Student: The target is a flavin reductase family protein with this sequence: MLEQLPRGAFLSVRAGDKINTMTIGWGAIGCIWFKPVLMVMVRYSRFTYELMEQASEFSVCVPMDNSFKKELGIAGTKSGRDIDKFEELNLTIGPGQATDAPVIDGCGLVYECRTVFRQEMNPEYLDPAIKAKYYADDNYHVLYFGEIVASYKNK

The starting minibinder is: QEESEPELQFQLSQLLMEMKKNGVEDEDDEFFVVFLFPSDSDSEKDKRMLRSLIQKARDKLRRQRERQQ

Predicted complex (target, then binder):
Amino acid sequence: MLEQLPRGAFLSVRAGDKINTMTIGWGAIGCIWFKPVLMVMVRYSRFTYELMEQASEFSVCVPMDNSFKKELGIAGTKSGRDIDKFEELNLTIGPGQATDAPVIDGCGLVYECRTVFRQEMNPEYLDPAIKAKYYADDNYHVLYFGEIVASYKNK
Amino acid sequence: QEESEPELQFQLSQLLMEMKKNGVEDEDDEFFVVFLFPSDSDSEKDKRMLRSLIQKARDKLRRQRERQQ
């Protein structure tokens, strides 16, 4: 039952001299605080978490075809602590239109976000079945709520 | 029925940005939760919900313009 490789998007972030990307499969888009908001989730174990805690901006790049299918698979499984994911995956990045977040060239839809709120999960409030299925190793997500400050199709 | 779920999500994002730019505030605070890259998605149910939200956003922008005339 591997008929669909992970669909997803690239979450990319810069903190000082460090940049990273990872695959995300979950998130939400909506209107909160009268702002267009994109919520993303990052596990504590990921290098991206460390950068997200320092950064105020991030990007989400959504491939609209299968041209990044392999890269999404690898970026979702390998740690950016030990490798330069952009070089290893041959991903070209450029500057954002409205933020300093790295943006992956040629990658479909782009959301540039400014973090307005973050929330650690309290395990006591998780449904026991969800906790057992996704968090048996205590590797919870942190929720990041970003105001969408630019959204566009990548050239 | 020809638009993908990611395309509808993108359209919604653009309308929400336009609402902010034009000062459209909805006193009935609705939280829109649409899973961006779901493991089981492209269902017609999710697309119907997105189209409904898109139409709500368009109607709010239209009413705002009419009130400013």

Tutor: Every structure and binding outcome here comes from computation, not from experiment.

Student: The first step makes two mutations in the binder, F31D and L36Y. F31 rests against target I32, while L36 covers target G27, A28, I29 and L38 and hydrogen-bonds to G27 through its backbone. What happens?

Tutor: Predicted binding stays about the same, so the starting sequence remains the working design. D31 contacts target C31 and I32 and hydrogen-bonds to the backbone of W33. Y36 keeps the backbone bond but loses the leucine's packing, so gains and losses may cancel.

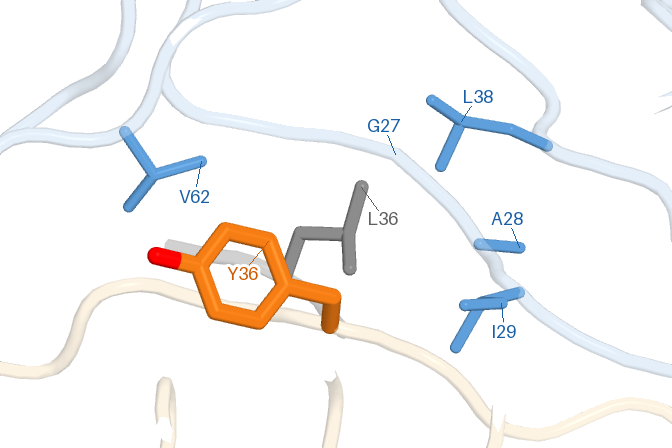
L36Y beside target G27, A28, I29 and L38, with the old side chain gray, the new one orange and target residues blue. The close-ups each come from a single predicted structure, whose polar contacts are dashed; some don't hold up in repeat predictions, and the text doesn't count them.

Student: What about F10T? On the binder's first helix, F10 lies against target L109, Y111, S151, Y152 and K153.

Tutor: This is predicted to weaken binding, and F10 stays. The mutant cannot be placed reliably on the target, so its contacts are unknown. Threonine is probably too small and polar to cover the broad patch under the aromatic ring.

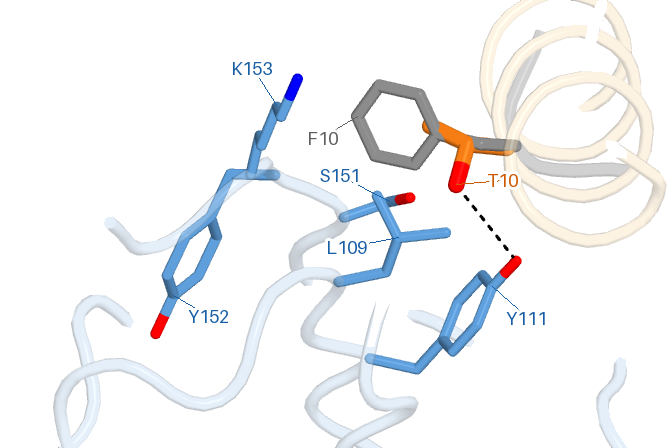
F10T with target L109, Y111, S151, Y152 and K153.

Student: Next come E25D and F32V. The binder's loop residue E25 touches target F34, and its strand residue F32 sits on target G30 and C31.

Tutor: The pair makes little difference to predicted binding and is not kept. D25 only grazes target F34, and V32 just reaches target A28, I29 and G30. Since shortening both costs so little, neither original contact seems essential in this arrangement.

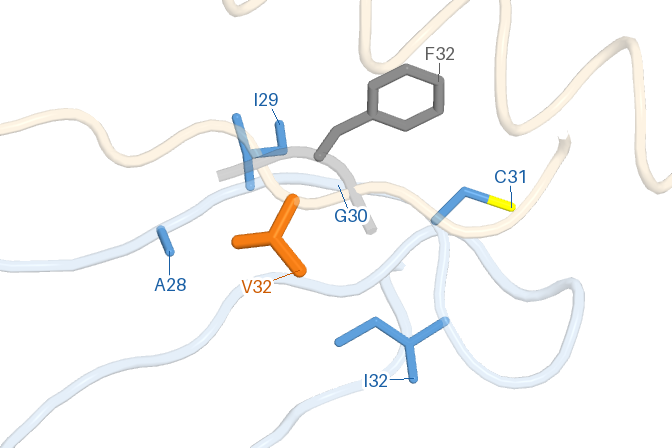
F32V beside the target stretch from A28 to I32.

Student: And D29L with F32M? Binder D29 only brushes target F34, and F32 again starts on target G30 and C31.

Tutor: Binding is expected to hold level, and the working design is unchanged. L29 skims target C31, while the flexible M32 spreads over target A28, I29, G30 and I32. Elsewhere, binder E7 loses its salt bridge to target K153, which may help offset the added packing.

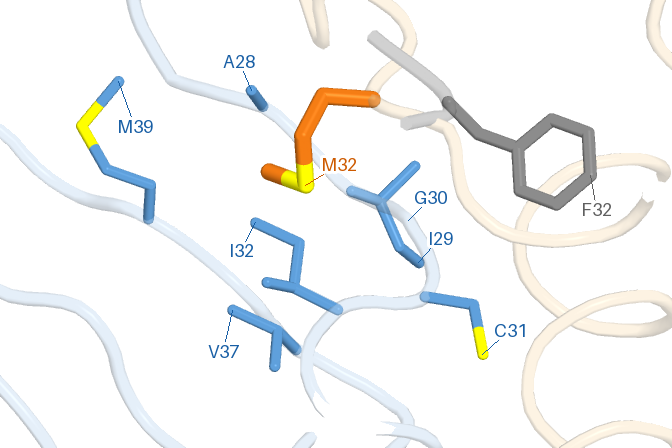
F32M with target A28 to I32, V37 and M39.

Student: Back on the helix, binder L16 packs against target G30, C31 and P36. What does L16Y do?

Tutor: It leaves predicted binding essentially unchanged, so leucine stays. Tyrosine meets the same target residues. The site apparently has room for a ring but offers no reward for the extra bulk or the hydroxyl.

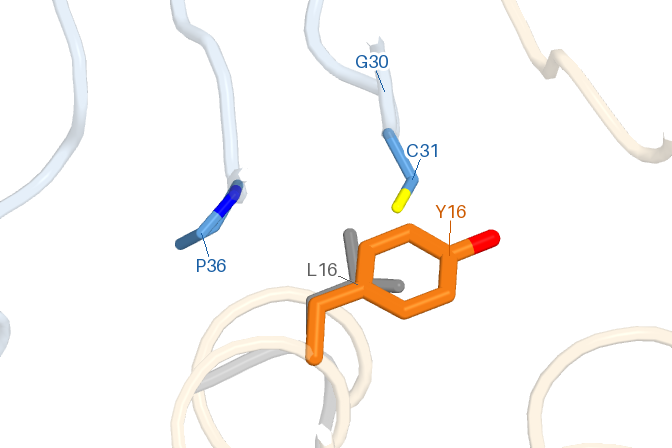
L16Y with target G30, C31 and P36.

Student: Suppose L16Q comes with M17F. L16 has those same contacts, and binder M17 rests on target P36, V149 and A150.

Tutor: Together they are predicted to weaken binding, and both are dropped. No trustworthy bound structure emerges. Glutamine may be too polar for a spot that accepts leucine and tyrosine, or a rigid ring may fit poorly where methionine can bend, but this step cannot separate the two.

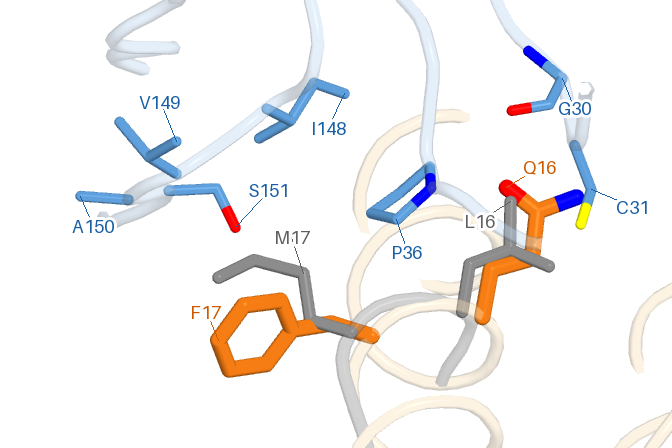
L16Q and M17F with target G30, C31, P36 and I148 to S151.

Student: How about K20E with L36I? Binder K20 touches target P36 and forms a salt bridge with E147, but sits near the target's positive K35. L36 still covers target G27 to I29 and L38.

Tutor: The prediction shows no real change in binding, so neither is adopted. E20 pairs with target K35 and now faces the negative E147, which looks like an even trade. I36 retains the backbone bond to target G27 without the leucine's packing, again suggesting that this packing is dispensable.

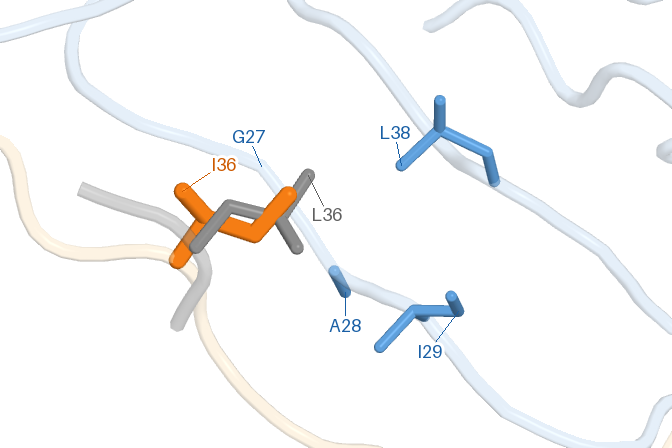
L36I with target G27, A28, I29 and L38.

Student: What if M17K is combined with E30L? Binder M17 lies against target P36, V149 and A150, while E30, in a binder loop, just brushes target C31.

Tutor: The combination is predicted to weaken binding, so the working design keeps M17 and E30. The modelled complex is too uncertain to show new contacts. Lysine's charge may be a poor match for the nonpolar patch that methionine covers. Both steps that replace M17 fare worse, which points toward that position, but each includes another mutation, and E30L could contribute here.

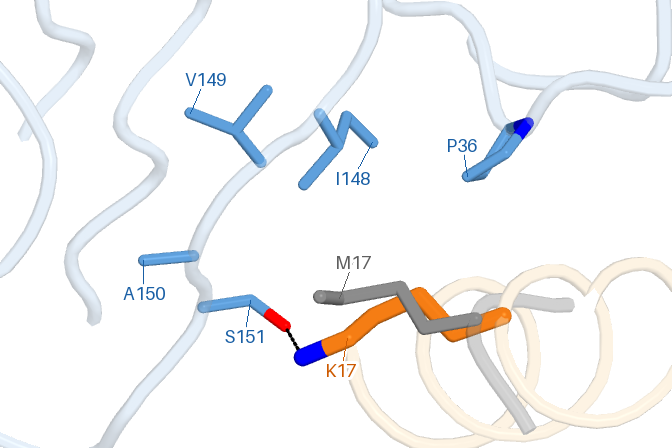
M17K with target P36 and I148 to S151.

Student: Now take V34P and L36Q, both in the binder's strand. The backbone of V34 hydrogen-bonds to target I29, and that of L36 to target G27.

Tutor: This step is predicted to strengthen binding, and both mutations enter the working design. P34 only skims target G27 to I29, Q36 lies against target W26, and both former backbone bonds are gone. Binder F31 gains target G30, and binder F32 gains target A28 and I29. Proline has no backbone NH to donate, so it may push the strand into a different, better-fitting alignment, though neither mutation can be credited alone.

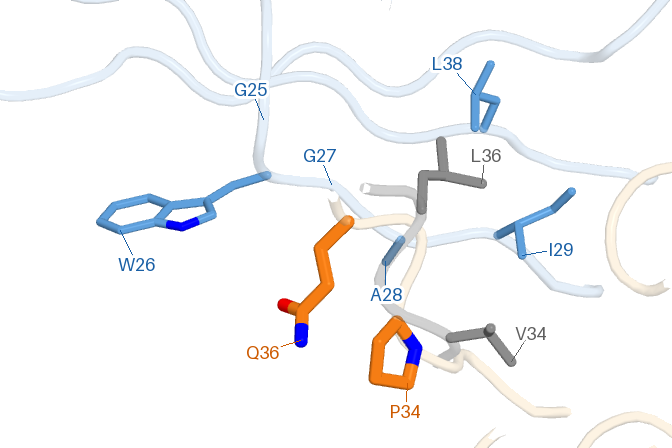
V34P and L36Q with target G25 to I29 and L38.

Student: On that background, what does E25M do? Binder E25 rests against target F34.

Tutor: Stronger binding is predicted, and M25 is carried forward. It keeps target F34 and also reaches C31 and K35. A flexible, uncharged side chain probably suits the ring, the cysteine and the lysine's carbon stem better than a carboxylate does.

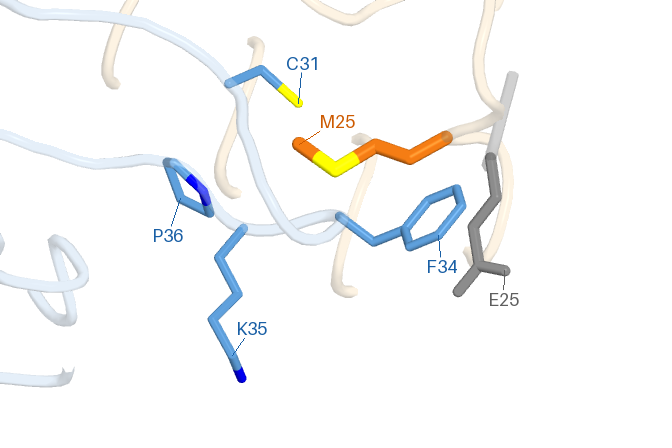
E25M with target C31, F34, K35 and P36.

Student: The next step pairs F35V with F37T. In the working design, binder F35 has a backbone bond to target G27 and packs against G27, A28, I29, L38, V60 and Y111. Binder F37 contacts target G8, A9 and V62.

Tutor: These mutations are predicted to weaken binding, so both phenylalanines stay. V35 keeps the backbone bond and target G27 to I29, but no longer reaches L38, V60 or Y111. T37 touches target W26 instead of the former partners. Valine and threonine suit strands, yet they seem too short to replace these rings. Which loss matters more is unresolved.

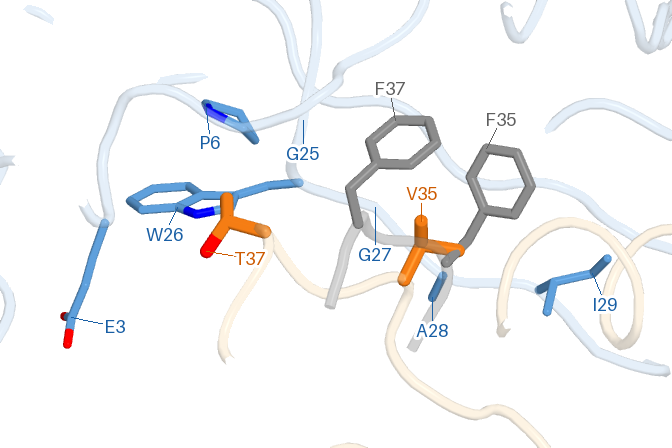
F35V and F37T with target E3, P6 and G25 to I29.

Student: What of F31I with F32L? Binder F31 lies on target G30 and C31, with a backbone bond to C31. Binder F32 now contacts target A28, I29, G30, V37, M39 and F145.

Tutor: The pair is predicted to strengthen binding and joins the working design. I31 keeps the backbone bond, while L32 gives up target M39 and F145 and picks up target I32. Nearby, binder E30 gains packing on target I32 and a hydrogen bond to the backbone of W33, although binder M25 and F35 lose some contacts. The smaller side chains may let the binder and target loops settle together more comfortably.

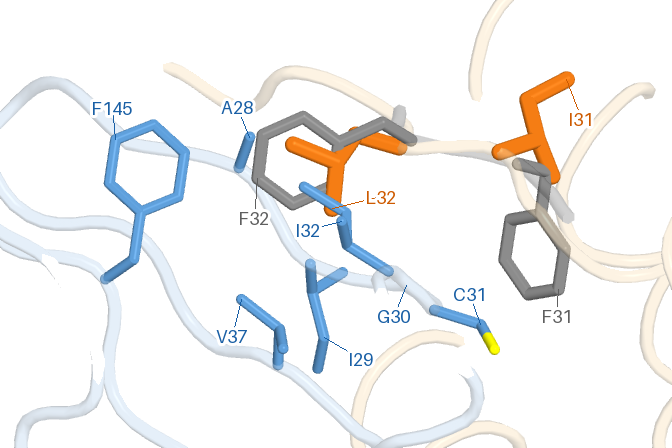
F31I and F32L with target A28 to I32, V37 and F145.

Student: Then I31F restores the ring, alongside S39A. Binder I31 holds target C31 through its backbone, and S39 has no lasting target contact.

Tutor: Computed binding hardly moves, so I31 and S39 remain. F31 regains packing on target G30 and C31, binder E30 loses its hold on target I32 and W33, and A39 finds no stable partner. This hints that L32 mattered more than I31 in the previous step.

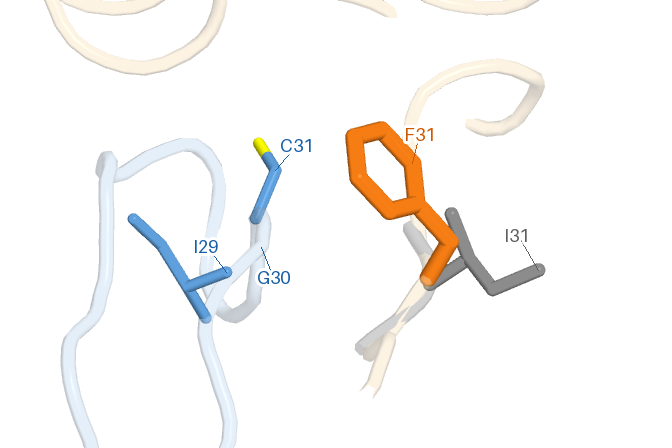
I31F with target I29, G30 and C31.

Student: And L32V alone? Binder L32 sits against target A28, I29, G30, I32 and V37.

Tutor: That is predicted to weaken binding sharply, and leucine is retained. V32 keeps only target I29 and I32. Shorter and branched close to the backbone, valine probably cannot reach into the site. It was tolerated here alongside E25D, but that was before the strand's contacts shifted, which seems to have given this position a larger role.

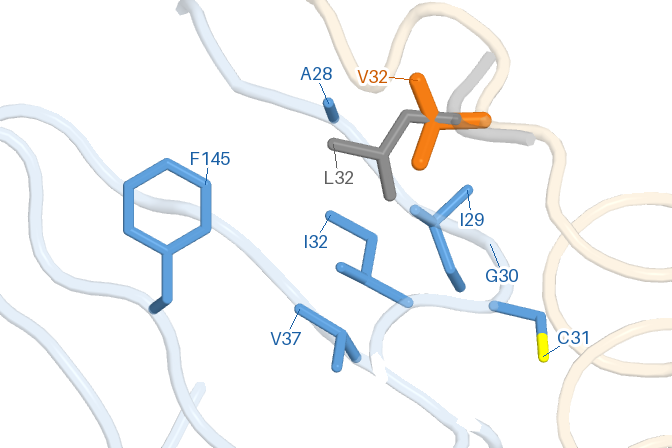
L32V with target A28 to I32, V37 and F145.

Student: What happens with P38G and S39A? In the loop after the binder's strand, P38 lightly touches target P6 and R7, while S39 has no regular partner.

Tutor: Predicted binding weakens, and the pair is set aside. G38 makes only glancing contact with target L5 to G8 and V62, and A39 stays unengaged. Binder F37 gains a backbone bond to target G8, but binder L16 and E30 lose some packing. Since S39A was part of a neutral step, glycine's flexibility in place of a rigid proline is the likelier cause.

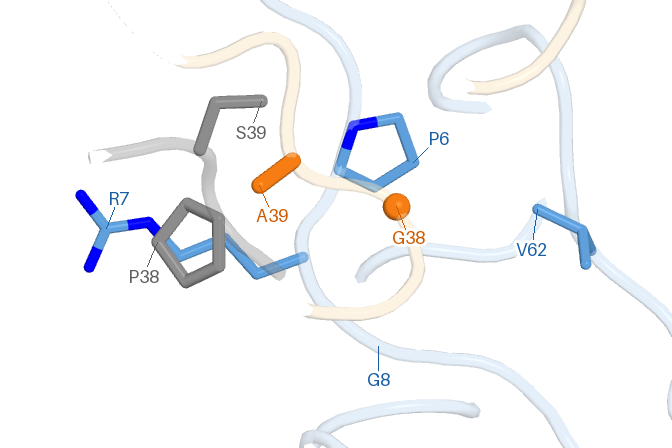
P38G and S39A with target P6, R7, G8 and V62, the old binder overlaid on the new pose.

Student: How does E5Y fare? E5 is on the binder's first helix and makes no consistent contact with the target.

Tutor: It is predicted to weaken binding, so E5 stays. Y5 makes no consistent contact either. Some packing shifts along the binder's strand, with F35 and Q36 losing target W26, but the contacts do not clearly explain the result.

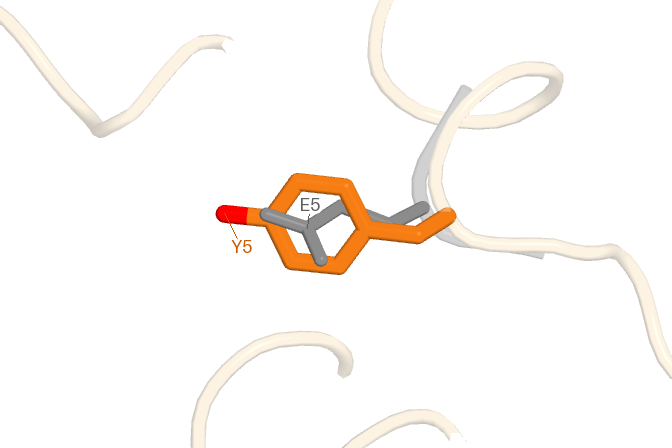
E5Y, with no target residue close enough to be drawn.

Student: Which design comes out best overall?

Tutor: The one carrying E25M, F31I, F32L, V34P and L36Q, which is predicted to bind far more strongly than the start, with a confidently modelled interface. Its sequence is: QEESEPELQFQLSQLLMEMKKNGVMDEDDEILVPFQFPSDSDSEKDKRMLRSLIQKARDKLRRQRERQQ

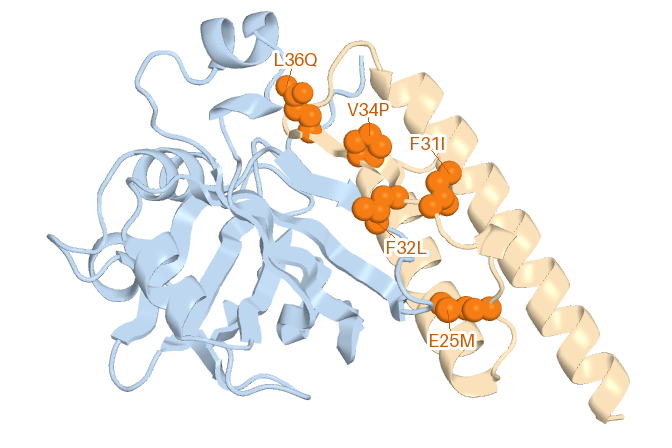
The final complex, with the target pale blue, the binder pale orange and side chains that differ from the start as orange spheres.

Student: So what does this target want from a binder?

Tutor: The predictions favor a binder whose backbone pairs with the target stretch from G25 to C31. Binder I31, V33, F35 and F37 bond to target C31, I29, G27 and G25 respectively, so V33 and F35 take the roles first held by V34 and L36. Around that pairing they favor hydrophobic side chains with enough reach: leucine at binder position 32, phenylalanines at 35 and 37, and methionine at 25. Binder E30 adds hydrogen bonds to the backbone of target W33 and F34, and binder Q36 bonds to target W26.

On the helix, they favor aromatic F10 against target L109 and S151 to K153, with leucine or tyrosine at binder position 16 and methionine at 17 beside target P36. The side chains at binder positions 20 and 31 appear more forgiving.

Above all, the predictions argue against shrinking binder L32 to valine. They also disfavor trimming the rings at 10, 35 and 37 or putting tyrosine at 5 and, less certainly, placing a charge or ring at 17 or glycine at 38.